Designing a minibinder against a Burkholderia tyrosine phosphatase

The target was a low molecular weight protein-tyrosine-phosphatase from an unclassified Burkholderia. Enzymes of this family remove phosphate from phosphotyrosine.

Target sequence: MNSILVLCEGNVCRSPMAGAILQDKLPQIVVHTAGIRPMIGQPADPVAVGLMAERNLDISLHRAKLLNREKVVAAAVIFVMERWQEQVVLNSFPLARGKVFCLGRDQSSDIPDPYKLGLDAFVKSLSLIDAGVDKWLGPLTHLFKRAQ

The binder began as a helical miniprotein of 93 residues: SRELRELLRILRRLGADPGDERAVEAYRRAVRRILENPGYRDLMREAIRLIRREARSLPSRAARKRFLARLLEANAGVSAGFHFAVYDLLQAV

Folding the sequences together gives this model.
Amino acid sequence: MNSILVLCEGNVCRSPMAGAILQDKLPQIVVHTAGIRPMIGQPADPVAVGLMAERNLDISLHRAKLLNREKVVAAAVIFVMERWQEQVVLNSFPLARGKVFCLGRDQSSDIPDPYKLGLDAFVKSLSLIDAGVDKWLGPLTHLFKRAQ
Amino acid sequence: SRELRELLRILRRLGADPGDERAVEAYRRAVRRILENPGYRDLMREAIRLIRREARSLPSRAARKRFLARLLEANAGVSAGFHFAVYDLLQAV
Repeated sequence: MNSILVLCEGNVCRSPMAGAILQDKLPQIVVHTAGIRPMIGQPADPVAVGLMAERNLDISLHRAKLLNREKVVAAAVIFVMERWQEQVVLNSFPLARGKVFCLGRDQSSDIPDPYKLGLDAFVKSLSLIDAGVDKWLGPLTHLFKRAQ
Repeated sequence: SRELRELLRILRRLGADPGDERAVEAYRRAVRRILENPGYRDLMREAIRLIRREARSLPSRAARKRFLARLLEANAGVSAGFHFAVYDLLQAV
């Protein structure tokens, strides 16, 4: 188990951005994304693509994928955006027990879905994603160094 | 519960001797049993409370660090959740 799996509902807004940011900050670890109820085969939302491009992160080839057992088994850590998503994953995949976490680690709220809510909503969700990733980097680095 | 009583016995052995390899392996098995339980969240919360309490009962800061570092190493490849929780405890010592 040597990968991070990043989930959101649709796999077109939050998880493509979070996945790209994590992969950029943790280049030695494989980062995958998927959706709980994805728009299978759809590209990342154009706003998400634009925001990542401003950081020189290219998600233009992203296609939404369904969460499955193989992805759950391969992941050492599974991130969700909202607390309800954690329970859905655990109900569908008991093998995920003990490795599912909200990305917004020390924040008071879920990372909201910005889909069709405009640029300001995407920027707010992205700000929460950034904060969560920053707080997870230390523990994640330590976890994967121990696996070596 | 039985899981937590067994865990407590193991933690006391590791507090006295962090190099006790049989106790480390027993610890890994106890963690796996907790994760296999449908009520694992409550059990894990209680398990982390026990780990914190046993660490605080140790006579020195160095002893607390050795104990927690050993558990942190033991959690690698077994449970990301226990790993992160013990990581936080170790940072707070």

The site on the target combined strand residues V77 and F101, a helical stretch from W136 onward, a loop carrying R97 and G98, and another helix bearing E86 and L90. All structures and binding outcomes described here were computed, and none was measured.

In the starting model, binder helix 5 set F84 among the target's V77, F101, W136, P139 and L143, with H83 and Y87 beside the target's H142. Binder helices 2 and 3 reached the target's R97, and helix 3 also met E86. Each mutant was made from, and compared with, the working design, meaning the best one up to that point. Substitutions always refer to the binder.

1. R41K left predicted binding about the same. The binder's arginine in helix 3 had rested against the target's E86 and formed a salt bridge with it. Lysine gave up the packing but kept the bridge, which suggests that a positive charge was enough here. The substitution was not kept.

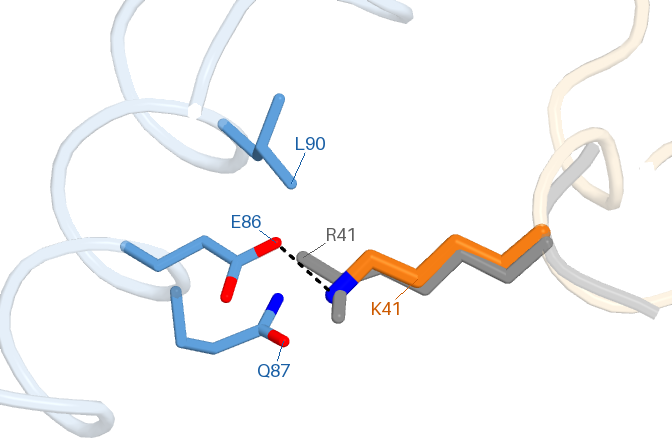
R41K near the target's E86, Q87 and L90, with the old side chain in gray, the new one in orange and target residues in blue. In every panel, a dashed line is a polar contact in that particular model; a bond that most other predictions lack is treated as absent in the text.

2. H83Y with F84S produced a large predicted loss. The binder's H83 had hydrogen-bonded to the target's H142 and touched L143, while F84 occupied the neighboring hydrophobic patch. The mutant could not be placed reliably, so its contacts were unknown. A small, polar serine would probably cover that patch poorly, but the two effects could not be separated.

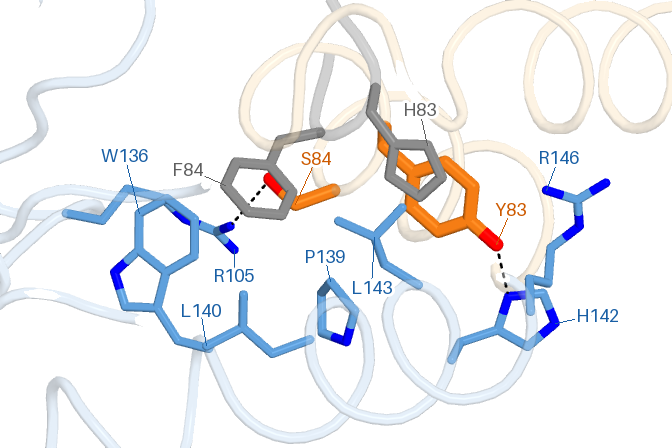
H83Y and F84S with target residues including W136, P139, H142 and L143.

3. L72F with F84L was far less likely to bind, by the model. Beforehand, L72 in binder helix 4 lay against the target's H142; afterward, no dependable binding arrangement emerged. Both substitutions preserved hydrophobic character, so size or shape may have been the trouble at either position.

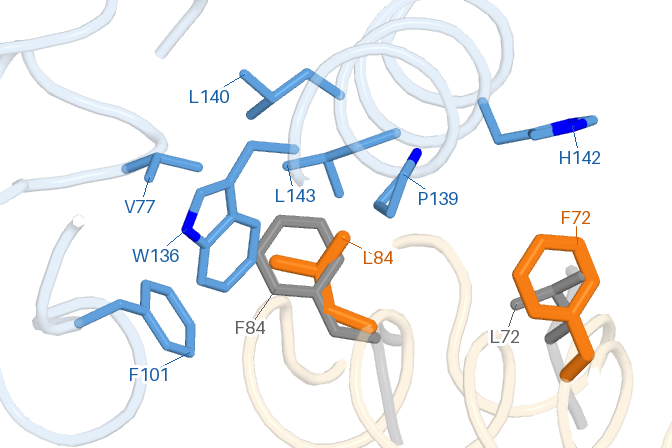
L72F and F84L with target residues including V77, F101, W136 and H142.

4. F84D was strongly disfavored by the calculation. The phenyl ring had been surrounded by the target's V77, F101, W136, P139 and L143, and the aspartate mutant had no trustworthy placement. A likely reason is the cost of stripping water from a carboxylate to bury it among nonpolar side chains.

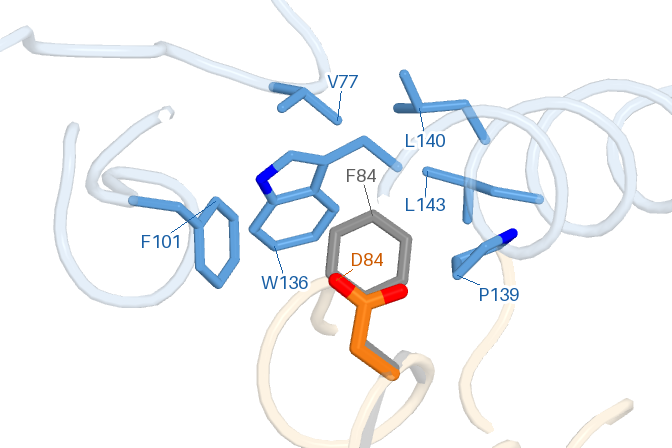
F84D laid onto the earlier design's pose, among the target's V77, F101, W136, P139, L140 and L143.

5. Y40F with H83R made a poorer predicted binder. At binder position 40, phenylalanine kept tyrosine's contact with the target's R97 and also reached L90. Arginine at 83 stayed against the target's L143 but lacked the hydrogen bond to H142. Elsewhere, the binder's R41 gained a hydrogen bond to the target's Q87. This pair alone could not show which substitution was responsible.

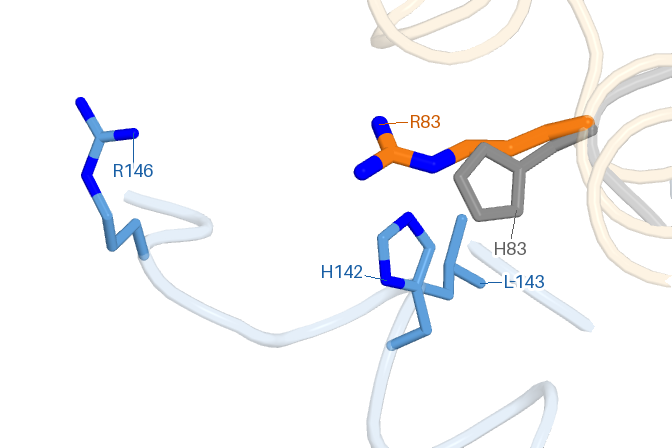
H83R beside the target's H142, L143 and R146.

6. H83R alone was also a predicted loss. This time the arginine retained both the hydrogen bond to the target's H142 and the contact with L143, so the contacts did not explain the result. An added positive charge near the target's R146 is one possible cause. The previous mutant's decline therefore need not have come from Y40F.

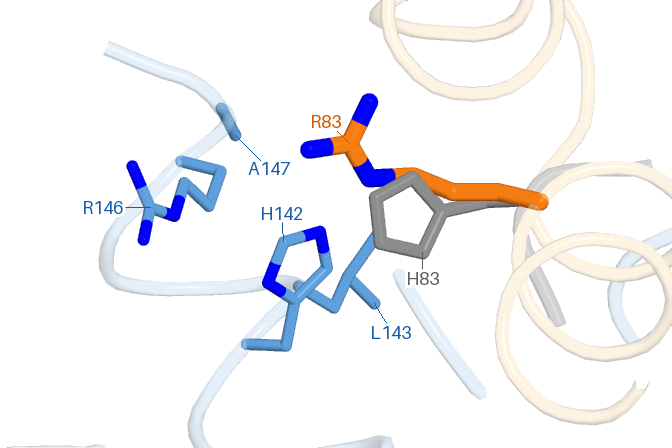
H83R with the target's H142, L143, R146 and A147.

7. D88E made no appreciable difference to the prediction. Glutamate, longer by one methylene, preserved aspartate's salt bridge from binder helix 5 to the target's R105, and the binder's R41 picked up a hydrogen bond to the target's Q87. Either acid seemed acceptable, and the starting sequence remained the working design.

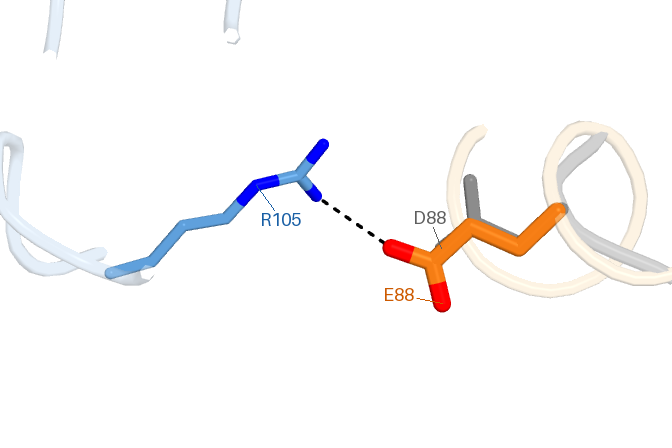
D88E next to the target's R105.

8. F84L by itself was disfavored by the calculation. Leucine still met the target's F101, W136, P139 and L143 but no longer reached V77. The binder's A80 also lost touch with the target's F101, although Y40 gained packing and a hydrogen bond to the backbone at the target's G98. Leucine apparently filled the patch less completely than a ring. The drop was milder than in mutant 3, suggesting that L72F had added to the damage there.

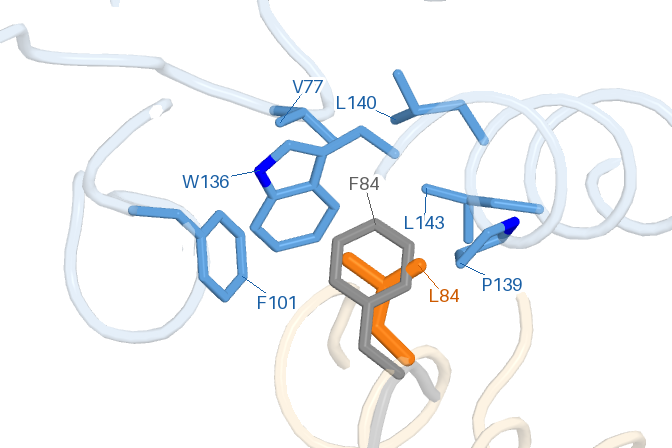
F84L among the target's V77, F101, W136, P139, L140 and L143.

9. H83M with F84K was less likely to bind, by the model. Methionine lay along the target's P139, H142 and L143 without histidine's hydrogen bond. Lysine kept only W136 and P139 of the ring's partners on the target, and the salt bridge from the binder's D88 to the target's R105 disappeared. Poorer coverage of the hydrophobic patch is a plausible explanation, though neither substitution was tested alone.

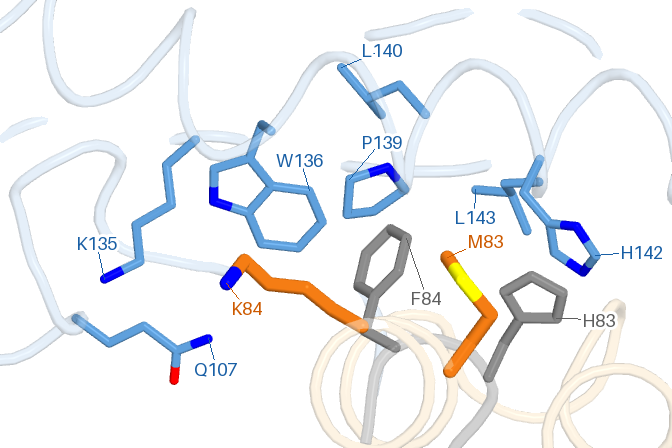
H83M and F84K with target residues including W136, P139, H142 and L143.

10. Y40W gave a predicted gain. Where tyrosine had touched only the target's R97, tryptophan spanned L90 and R97, and the backbones of binder residues L35 and N37 now hydrogen-bonded to R97. The binder's H83 also traded its hydrogen bond to the target's H142 for one to the backbone of L143. The broad indole may have helped settle the target's arginine against the end of binder helix 2. This mutant became the working design.

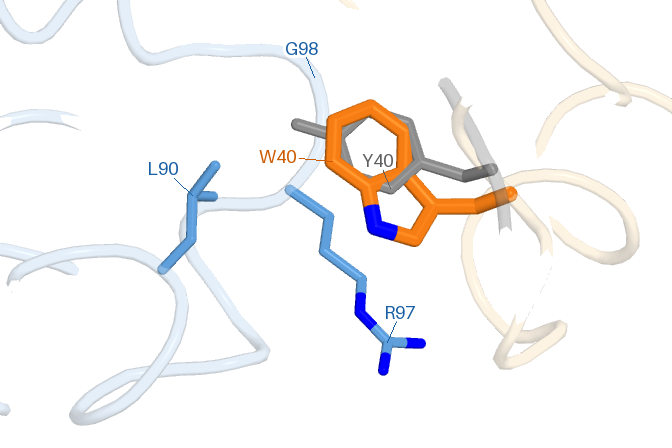
Y40W beside the target's L90, R97 and G98.

11. R41F with F84W was a much poorer predicted binder. Phenylalanine at 41 forfeited the salt bridge to the target's E86 and found no lasting partner. Tryptophan at 84 kept the working design's hydrophobic contacts, which included the target's L140, and added a hydrogen bond to the backbone of P139. However, the binder lost hydrogen bonds from N37 and H83 to the target's R97 and L143, respectively, and its Y87 left the target's G138. The missing charge, the bulkier ring or both could have been responsible.

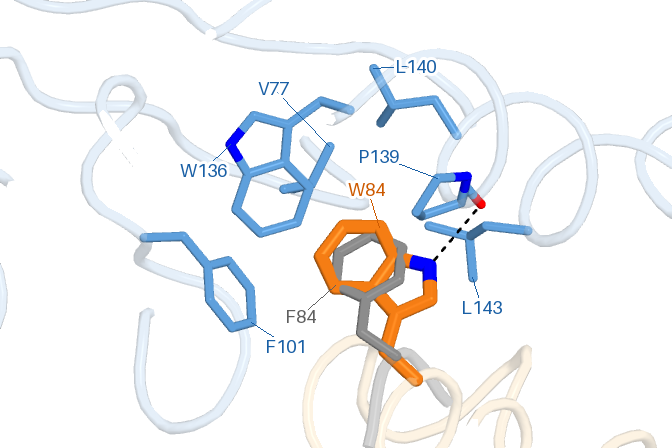
F84W among the target's V77, F101, W136, P139, L140 and L143.

12. H83F with D88E was favored by the calculation. Phenylalanine gave up histidine's hydrogen bond to the target backbone but lay against H142, L143 and now R146. The binder's E88 held no steady contact in place of the salt bridge to the target's R105, and its L72 and Y87 drew away from the target's H142 and G138, respectively. Since D88E had been neutral earlier, nonpolar packing at 83 is the likelier explanation, though H83F was not tested alone. Both substitutions joined Y40W in the working design.

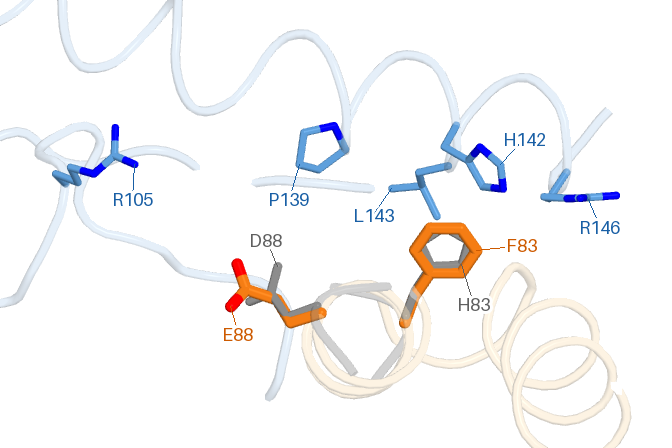
H83F and D88E with the target's R105, P139, H142, L143 and R146.

13. A76S was about as likely to bind as the working design, by the model. Alanine and serine in binder helix 4 both sat against the target's R146. The added hydroxyl seemed to be tolerated without finding a hydrogen-bonding partner on the target, and alanine stayed.

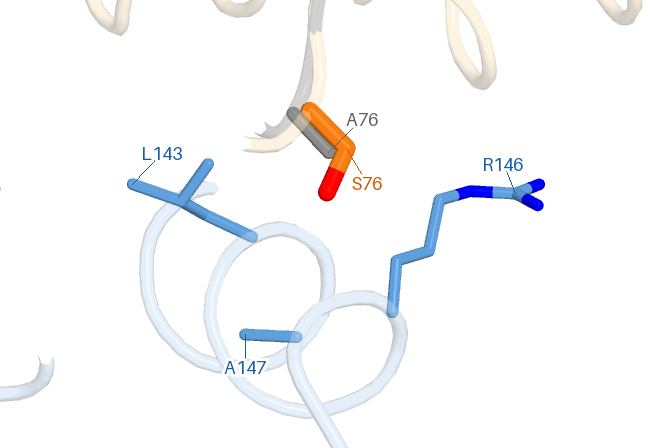
A76S near the target's L143, R146 and A147.

14. W40R with F83W brought a large predicted loss. The original rings had covered the target's L90 and R97 on one side and H142, L143 and R146 on the other. The mutant's position was too uncertain to read contacts from. Arginine might have repelled the target's R97, and tryptophan might have been too large at 83, but neither idea was tested separately.

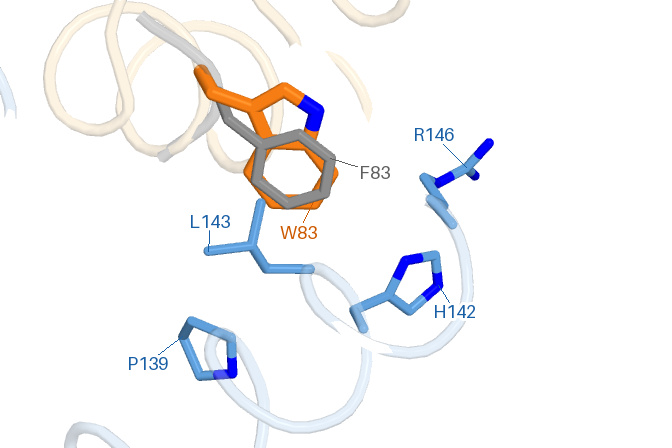
F83W with the target's P139, H142, L143 and R146.

15. L72H yielded a poorer predicted binder. The leucine had no persistent target contact in the working design, and histidine only grazed the target's H142, while the binder's Y87 lost its contact with the target's P139. Leucine may have supported the packing of the binder's own helices, a role the interface contacts could not confirm.

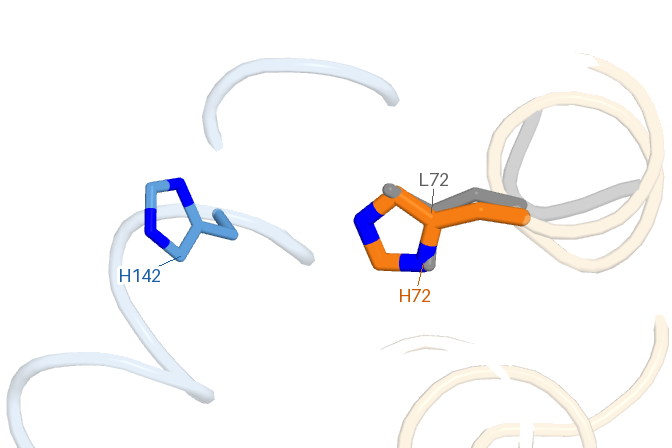
L72H near the target's H142.

16. W40Y, a return to the starting residue, was disfavored by the calculation. Tyrosine kept the contact with the target's R97 but not with L90, and the backbone hydrogen bond from the binder's N37 to R97 vanished. This mirrored mutant 10 and supported the value of the larger ring in a second setting.

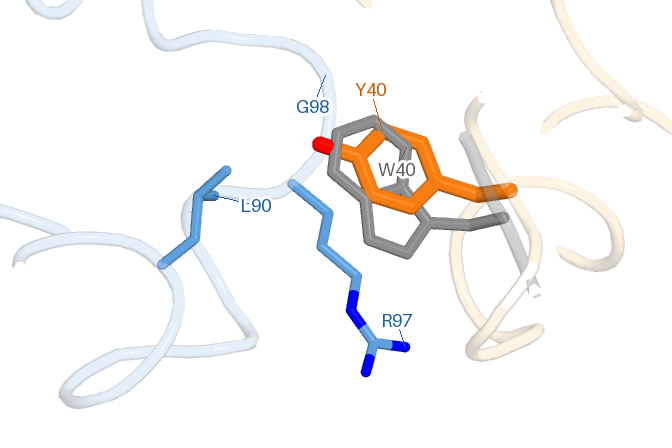
W40Y beside the target's L90, R97 and G98.

17. W40F with F83H came out as a predicted loss. Phenylalanine at 40 still reached the target's L90 and R97. Histidine at 83 kept the contacts with the target's H142, L143 and R146, adding hydrogen bonds to H142 and the L143 backbone. The binder's L72 regained the target's H142, but its E73 lost a salt bridge to the target's R146. Extra hydrogen bonds did not ensure a better prediction, and the loss could not be assigned to either substitution.

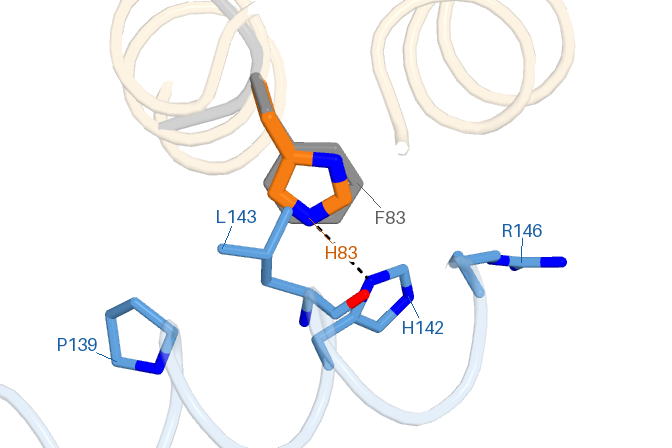
F83H with the target's P139, H142, L143 and R146.

18. E36G with N37S left the prediction essentially unchanged. These binder residues, at the end of helix 2 and in the following loop, had hydrogen-bonded to the target's R97 through their backbones, whereas their replacements only brushed it. Those bonds thus seemed dispensable, hinting that the benefit of W40 did not depend on them. Neither substitution was kept.

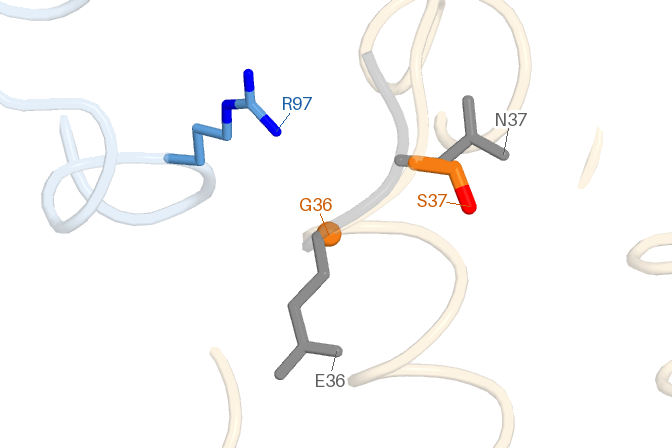
E36G and N37S near the target's R97.

The best design overall was mutant 12, carrying Y40W, H83F and D88E. It was a far better predicted binder than the starting design, and its interface was modelled with confidence.

Final sequence: SRELRELLRILRRLGADPGDERAVEAYRRAVRRILENPGWRDLMREAIRLIRREARSLPSRAARKRFLARLLEANAGVSAGFFFAVYELLQAV

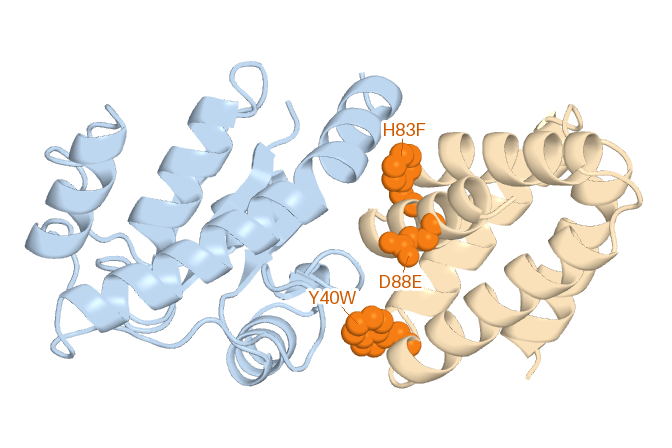
The whole final complex, with the target in pale blue, the binder in pale orange and the side chains from Y40W, H83F and D88E as orange spheres.

The predictions favored a binder built around aromatic side chains of particular sizes. Position 84 did best as phenylalanine, seated among the target's V77, F101, W136, P139 and L143. Position 40 did best as tryptophan, lying across the target's L90 and R97. The best design also placed phenylalanine at 83, against the target's H142, L143 and R146.

Around those rings, the binder's A80 met the target's F101, its G81 made a backbone hydrogen bond with the target's G98, and its Y87 covered the target's P139 and H142. Either arginine or lysine at binder position 41 paired with the target's E86, and the binder's E73 paired with the target's R146. Positions 36, 37, 76 and 88 tolerated the substitutions tried.

The calculations argued against aspartate or even leucine at 84, arginine at 83, a return to tyrosine at 40, and replacing leucine at 72. They also gave no reason to trade a well-fitted ring for extra hydrogen bonds.